The target is an SCP domain-containing protein from Mucorineae fungi.

Target sequence: MLKSIVSTFAVLFWVATQAQPLDKRAIPSNSDIQTILNVHNTFRARHSSPPLVWNATLANFANQWTLRCQFAHSGGPYGENLALRTANWNATVSAWYNEVSLYDYNNPGFSSSTGHFTQVVWKDTTQVGCAVTSCPNLNGNFYACEYSPRGNVIWGGTDPNRFFRTNVLPPRT

Starting nanobody, numbered sequentially along the chain: QVQLQESGGGLVQAGGSLRLSCAASGSDFRFADMGWYRQAPGKQREFVAISGVDYTQYAGSVKGRFTISRDNAKNTVYLQMNSLEPEDTAVYYCNVNKGGVAYWGQGTQVTVSA

The two are predicted to dock like this:
Amino acid sequence: MLKSIVSTFAVLFWVATQAQPLDKRAIPSNSDIQTILNVHNTFRARHSSPPLVWNATLANFANQWTLRCQFAHSGGPYGENLALRTANWNATVSAWYNEVSLYDYNNPGFSSSTGHFTQVVWKDTTQVGCAVTSCPNLNGNFYACEYSPRGNVIWGGTDPNRFFRTNVLPPRT
Amino acid sequence: QVQLQESGGGLVQAGGSLRLSCAASGSDFRFADMGWYRQAPGKQREFVAISGVDYTQYAGSVKGRFTISRDNAKNTVYLQMNSLEPEDTAVYYCNVNKGGVAYWGQGTQVTVSA
């Protein structure tokens, strides 16, 4: 709470706009949206998943979450990938996808070491929206992407990983 | 705690070579992305090269002259820089990304004189 930047603020009048990076609100530019979609959809095509489309409601949710500058999952209703201090959107999505190197298609399922990858390529997910906030307390940029329908769904019955088998296919060829 | 130790920078004449090293400790980075960025005075930090588990990528301005490699037993990434030009003068930063969380070294200066 408190260390927020006190910019008090009052005297500083609108200083909050000048004492912090001007906008912690980081709705992506059109160029960033194109990068986010292009990188996701390149990886998704490798895994026989249809391309994602942008959803502004998801992006607004991501924006509101990253603005808190608390590196933790939101607990919201969407699938969610988070990153911290990556250099840009290309690097961010690539880092999530590169967990593919740890995924065992003969033993599909959720793992904290592969969960970003499985969400990136989750076949039934159709929409994505993302945001990034510069967070001084985290020493860098806090990135979030929200996905709908959510991926990484675990079945509650006797075959808990059935949805991973159908939604996370091996690379083509 | 994660630590990155960079070495190998220095002053070199145009056309020369340097080899940068970055040793990572404090976690298992065998499957992380390990790479290099650089920042010249007055410019923004720019991508140079990255080594992932099954891919390697270079910035266009260094492709063919720089080679990234890694030694997973030592948790170390290397950048062999050949045919150096004055435009390569910058602080070179090691970058390691594991699970979406990036770590940065403090940088090593490379200066290429005409």

The structures and effects described here are predictions from a structural model, and none has been checked by experiment.

The first step puts asparagine in place of the binder's Tyr55 and glutamine in place of Val101, and predicted binding is weaker. In the parent sequence, Tyr55 in CDR2 lies against the target's Asn98 and hydrogen-bonds to it, while Val101 in CDR3 rests on the target's Phe71. Trading a ring and a hydrophobic group for amides plausibly weakens both contacts, but the model cannot place this variant reliably.

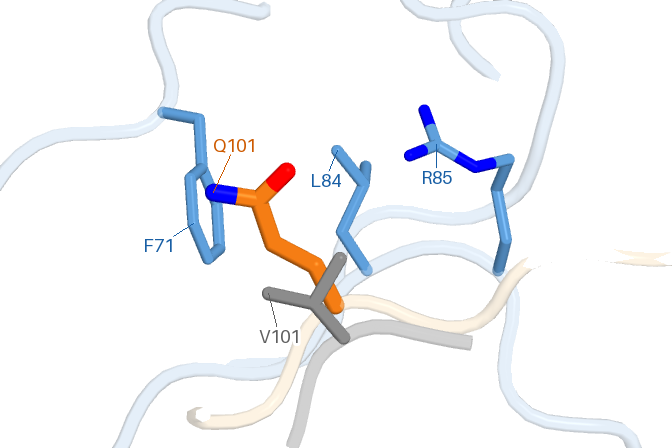
Glutamine in place of Val101 near target Phe71, Leu84 and Arg85, with the old side chain gray, the new one orange and target residues blue. These views use one predicted model apiece and draw its polar contacts as dashes; the discussion ignores those that don't recur across predictions.

Next, leucine goes in place of both Tyr55 and Gly100. The variant ranks worse, and its position on the target is uncertain. Leucine cannot make the tyrosine's hydrogen bond. Gly100, in CDR3, pairs backbone to backbone with Leu84 in a target strand, where a branched side chain may be hard to accommodate. Either mutation could be responsible.

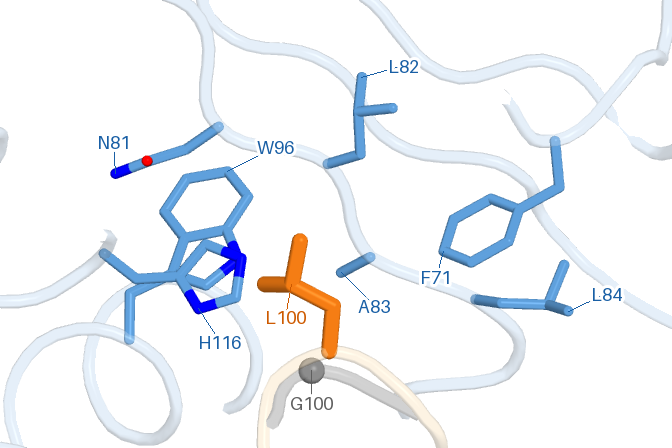
Leucine in place of Gly100, overlaid on the parent pose near target Leu82, Ala83 and Leu84.

With isoleucine in place of Asn97 and serine in place of Gly100, the nanobody is less likely to bind, by the model. Asn97, also in CDR3, only grazes the target's Thr86 and Ala95, so the more evident risk is to the backbone pairing at position 100. No dependable complex emerges to distinguish the two effects.

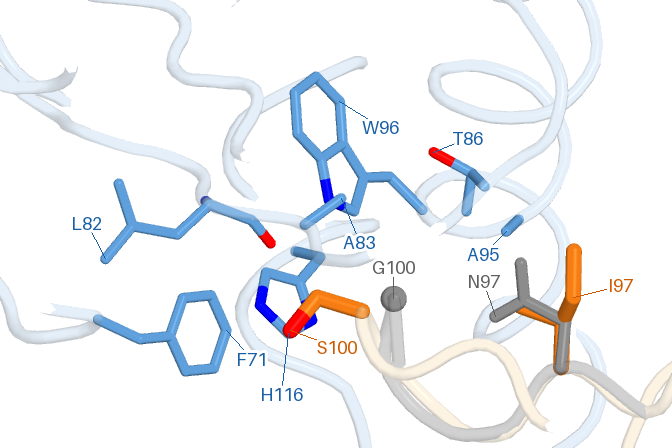
Isoleucine in place of Asn97 and serine in place of Gly100, overlaid on the parent pose near target Ala83, Thr86 and Ala95.

Tryptophan in place of Tyr55, on its own, is predicted to diminish binding and leaves the docking unresolved. The side chain remains aromatic but is larger and lacks the hydroxyl. This suggests that tyrosine's particular shape and hydrogen bonding suit the surface by the target's Asn98.

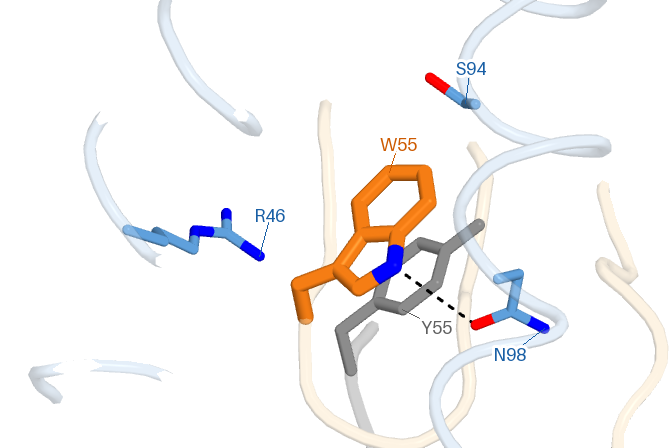
Tryptophan in place of Tyr55 near target Arg46, Ser94 and Asn98.

Arginine in place of Asn97 comes out behind in the prediction, without a settled binding mode. The asparagine's faint contacts with target Thr86 and Ala95 explain little of this. Possibly the space is too tight for a long, charged side chain.

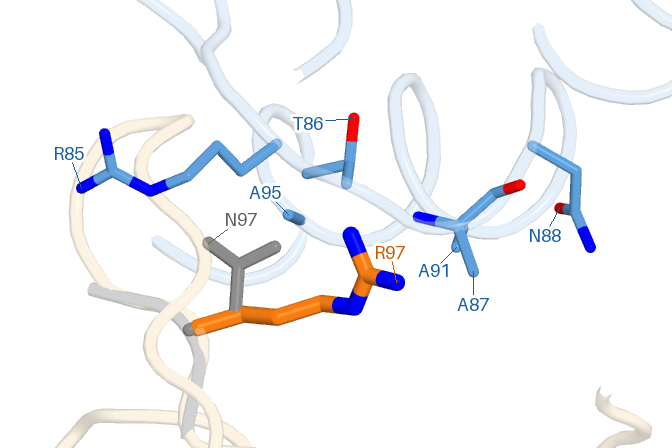
Arginine in place of Asn97, overlaid on the parent pose near target Arg85, Thr86 and Ala95.

Isoleucine in place of Gly99, together with phenylalanine in place of Gly100, ranks worse and cannot be docked with confidence. Gly99 only brushes the target's Leu82, Glu99 and His116, and its neighbor bonds to Leu84. Two bulky residues may crowd this part of CDR3 or deny it a backbone shape that glycine allows.

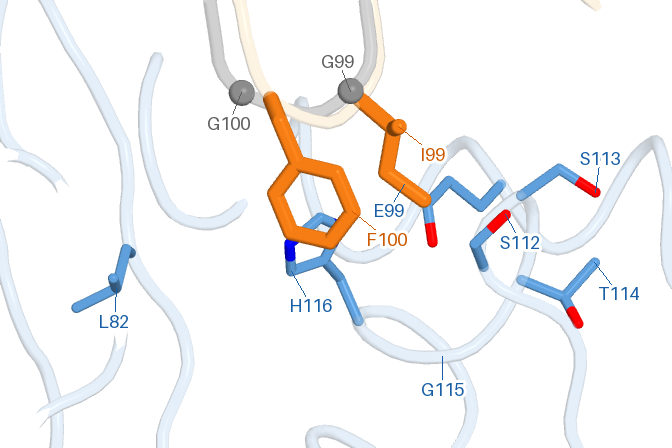
Isoleucine in place of Gly99 and phenylalanine in place of Gly100, overlaid on the parent pose near target Leu82, Glu99 and His116.

Leucine in place of Asp33, in CDR1, makes predicted binding much stronger. The aspartate hydrogen-bonds to the target's Asn98, whereas leucine settles against Ser94 and Ala95 on the same helix. These small residues leave a surface that probably suits a nonpolar side chain better than a charge.

The nanobody also shifts. Its Phe31 backbone now bonds to target Asn98, its Gln57 bonds to target Asn90, and its Asn97 presses on target Ala95, while Tyr55 loses its contacts with Asn98. The Leu33 variant becomes the parent sequence.

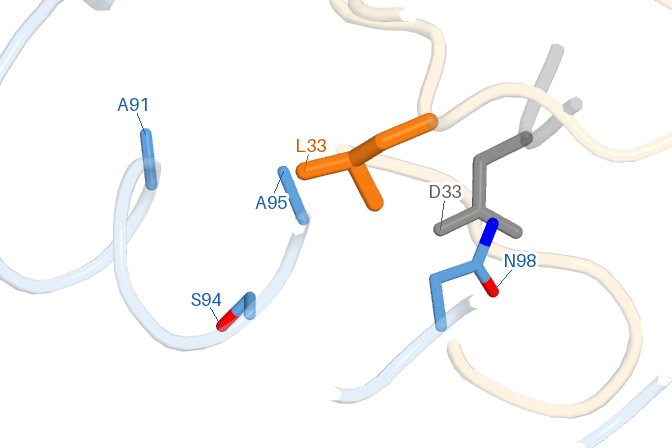
Leucine in place of Asp33 near target Ala91, Ser94, Ala95 and Asn98.

With proline in place of Gly99, the design falls far behind in the prediction and has no reliable pose. The glycine makes only glancing contact with target Glu99 and His116, so its value may lie in its small size and flexibility. Proline restricts the backbone immediately before the residue that pairs with the target strand.

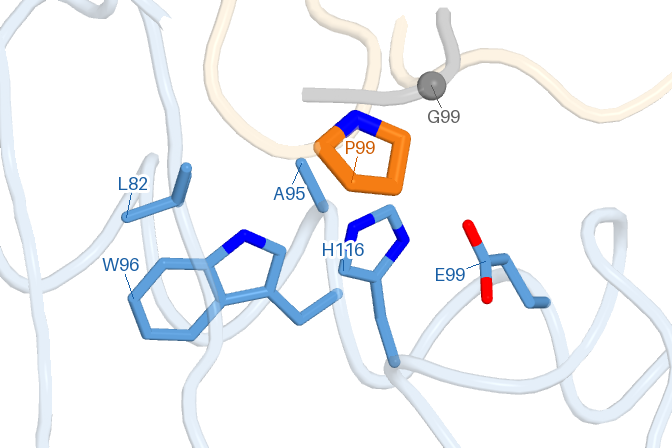
Proline in place of Gly99, overlaid on the parent pose near target Leu82, Glu99 and His116.

Leucine in place of Phe31, in CDR1, ranks worse. Both residues make a backbone hydrogen bond to the target's Asn98 and lean on its Leu102, so no lost contact accounts for the result. The broader ring may simply cover Leu102 better.

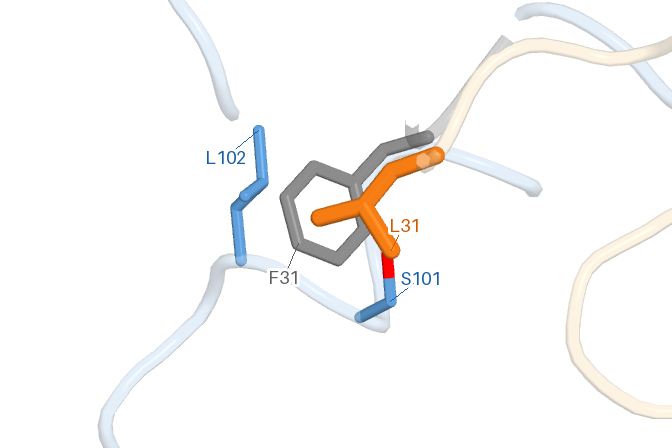
Leucine in place of Phe31 near target Ser101 and Leu102.

Glycine in place of Ala102, in CDR3, is predicted to boost binding greatly. The alanine's packing against target Arg85 and Thr86 disappears, but glycine keeps the backbone pairing with Leu84 and gains a backbone hydrogen bond to Arg85. Elsewhere, the binder's Asn95 bonds to the backbone of target Arg85, and Tyr55 to that of target Ser94. Removing the methyl group seems to let the loop sit more snugly along the target. Gly102 joins Leu33 in the parent sequence.

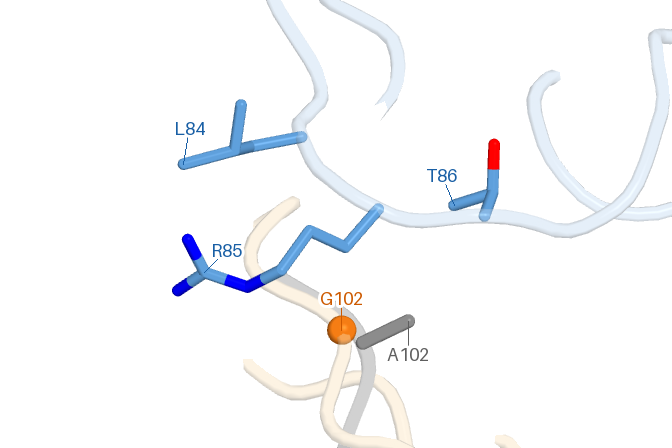
Glycine in place of Ala102 near target Leu84, Arg85 and Thr86.

Glutamine in place of Phe31 and methionine in place of Leu33 make the design less likely to bind, by the model. Methionine meets the same target residues as leucine: Ala91, Ser94 and Ala95. Glutamine keeps the contacts with target Asn98 and Leu102 and even adds a hydrogen bond to Ser101. The drop fits a preference for a ring at position 31, though the more flexible methionine could also contribute.

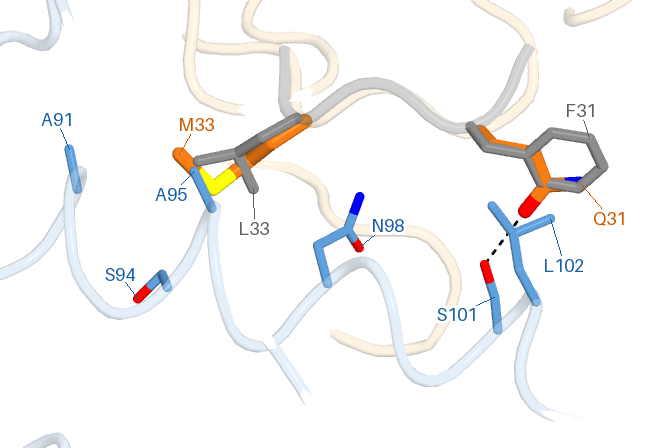
Glutamine in place of Phe31 and methionine in place of Leu33 near target Ser94, Ala95, Ser101 and Leu102.

Valine in place of Asp54, in CDR2, leaves predicted binding essentially unchanged. The aspartate has no consistent partner, while valine reaches the target's Val100, and the binder's Tyr55 comes to rest on target Ser94. The added contacts bring no clear benefit, and the parent sequence keeps Asp54.

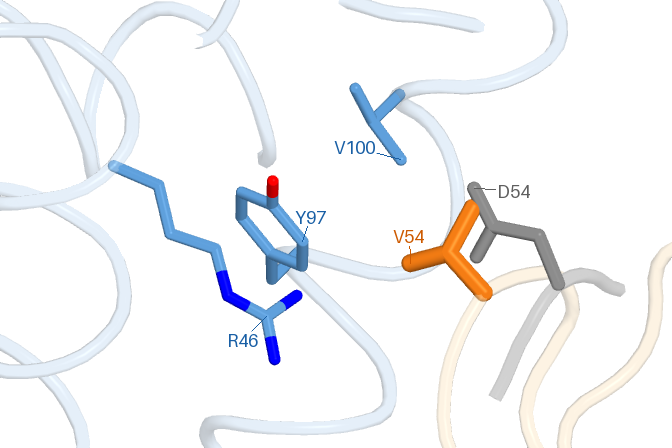
Valine in place of Asp54 near target Arg46, Tyr97 and Val100.

Aspartate in place of Ala32, combined with serine in place of Gly100, ranks far worse, and the model finds no convincing complex. Ala32 in CDR1 scarcely reaches the target's Asn98, and a charge here might disturb the loop between two contact residues. Serine again alters the position that pairs with target Leu84, but it is never tested alone, so its share is unknown.

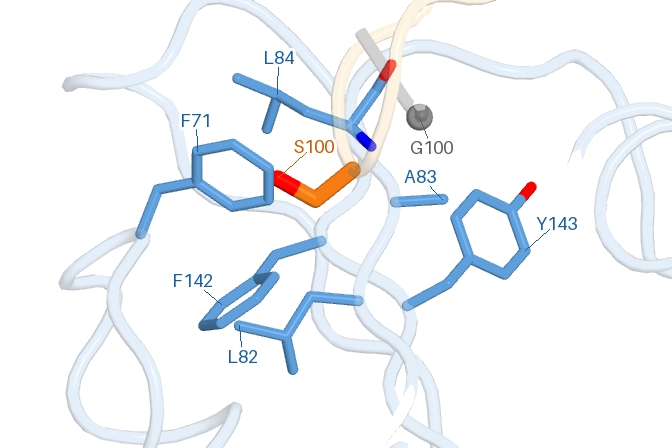
Serine in place of Gly100, overlaid on the parent pose near target Leu82, Ala83 and Leu84.

With lysine in place of Leu33 and asparagine in place of Tyr55, predicted binding is much weaker and the docking becomes uncertain. Lysine brings a charge to the residue that covers target Ala91, Ser94 and Ala95. Asparagine removes a side chain that by now lies on target Tyr97 and bonds to the Ser94 backbone. Both could loosen the hold on this helix.

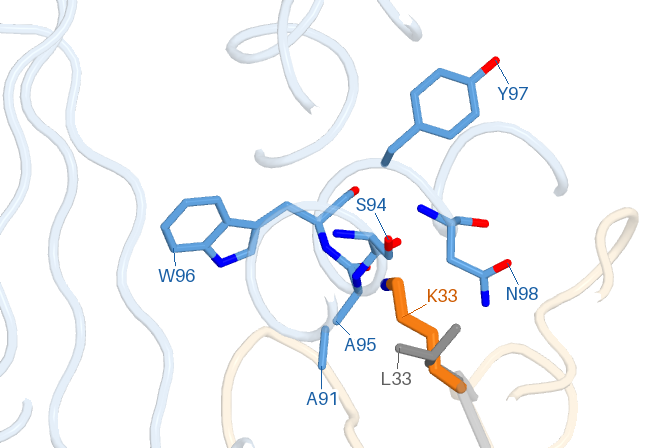
Lysine in place of Leu33, overlaid on the parent pose near target Ala91, Ser94 and Ala95.

Phenylalanine in place of Leu33, with alanine in place of Gly100, comes out ahead in the prediction. The ring keeps the contacts with target Ala91, Ser94 and Ala95 and extends to Asn98. Alanine preserves the pairing with target Leu84 and sets its methyl group against Ala83, so position 100 can accept a small side chain. The binder's Tyr55 gains packing on target Ser94, while its Asn97 loses packing on Ala95. Neither mutation can be credited separately, and both enter the parent sequence.

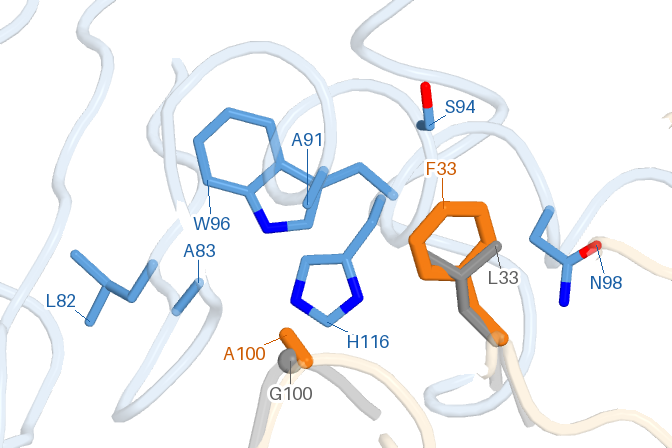
Phenylalanine in place of Leu33 and alanine in place of Gly100 near target Ala83, Ala91, Ser94 and Asn98.

Glutamine in place of Gly102 is predicted to diminish binding sharply, leaving no trustworthy pose. The glycine bonds through its backbone to target Leu84 and Arg85. Since even alanine fares much worse than glycine here, the likely cause is a lack of room.

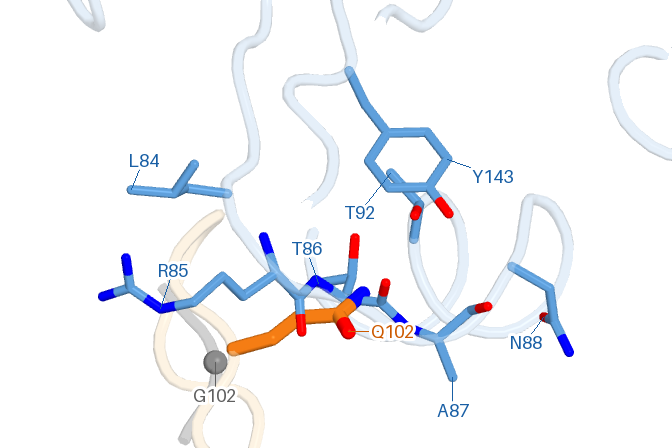
Glutamine in place of Gly102, overlaid on the parent pose near target Leu84, Arg85 and Thr86.

The best design carries phenylalanine in place of Asp33, alanine in place of Gly100 and glycine in place of Ala102. It ranks far better than the starting nanobody, and its interface is predicted with confidence.

Final sequence: QVQLQESGGGLVQAGGSLRLSCAASGSDFRFAFMGWYRQAPGKQREFVAISGVDYTQYAGSVKGRFTISRDNAKNTVYLQMNSLEPEDTAVYYCNVNKGAVGYWGQGTQVTVSA

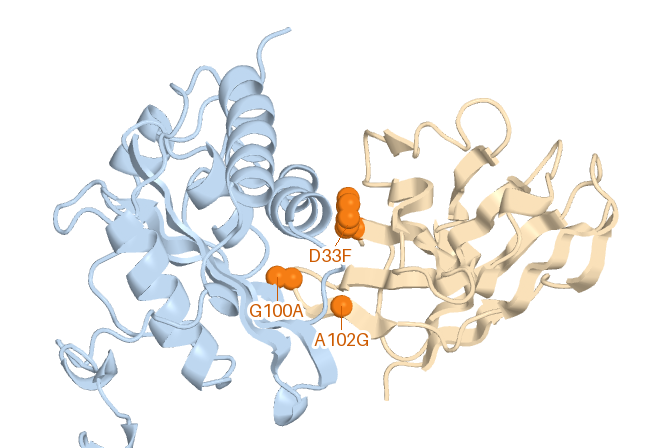
The final complex, with the target pale blue, the binder pale orange and the side chains that differ from the start as orange spheres.

Against this target, the predictions favor nonpolar and aromatic side chains along the helix. Binder position 33 does well with leucine or phenylalanine over target Ala91, Ser94 and Ala95. Position 31 prefers phenylalanine against target Leu102, and position 55 prefers tyrosine, which finally contacts target Phe43 and Ser94. Hydrogen bonds support this packing, running from the backbones of binder Phe31 and Val53 to target Asn98, and from binder Gln57 to target Asn90.

Along target Leu84 and Arg85, the predictions favor close backbone pairing with small CDR3 residues: glycine at 99, alanine or glycine at 100, and glycine at 102. Beside them, binder Val101 rests on target Phe71, and the framework residues Tyr37 and Trp104 cover target Ala87. The changes to avoid, some tested only in pairs, are a charge at 33, loss of Phe31 or Tyr55, arginine at 97, proline at 99, and bulk at 99, 100 or 102.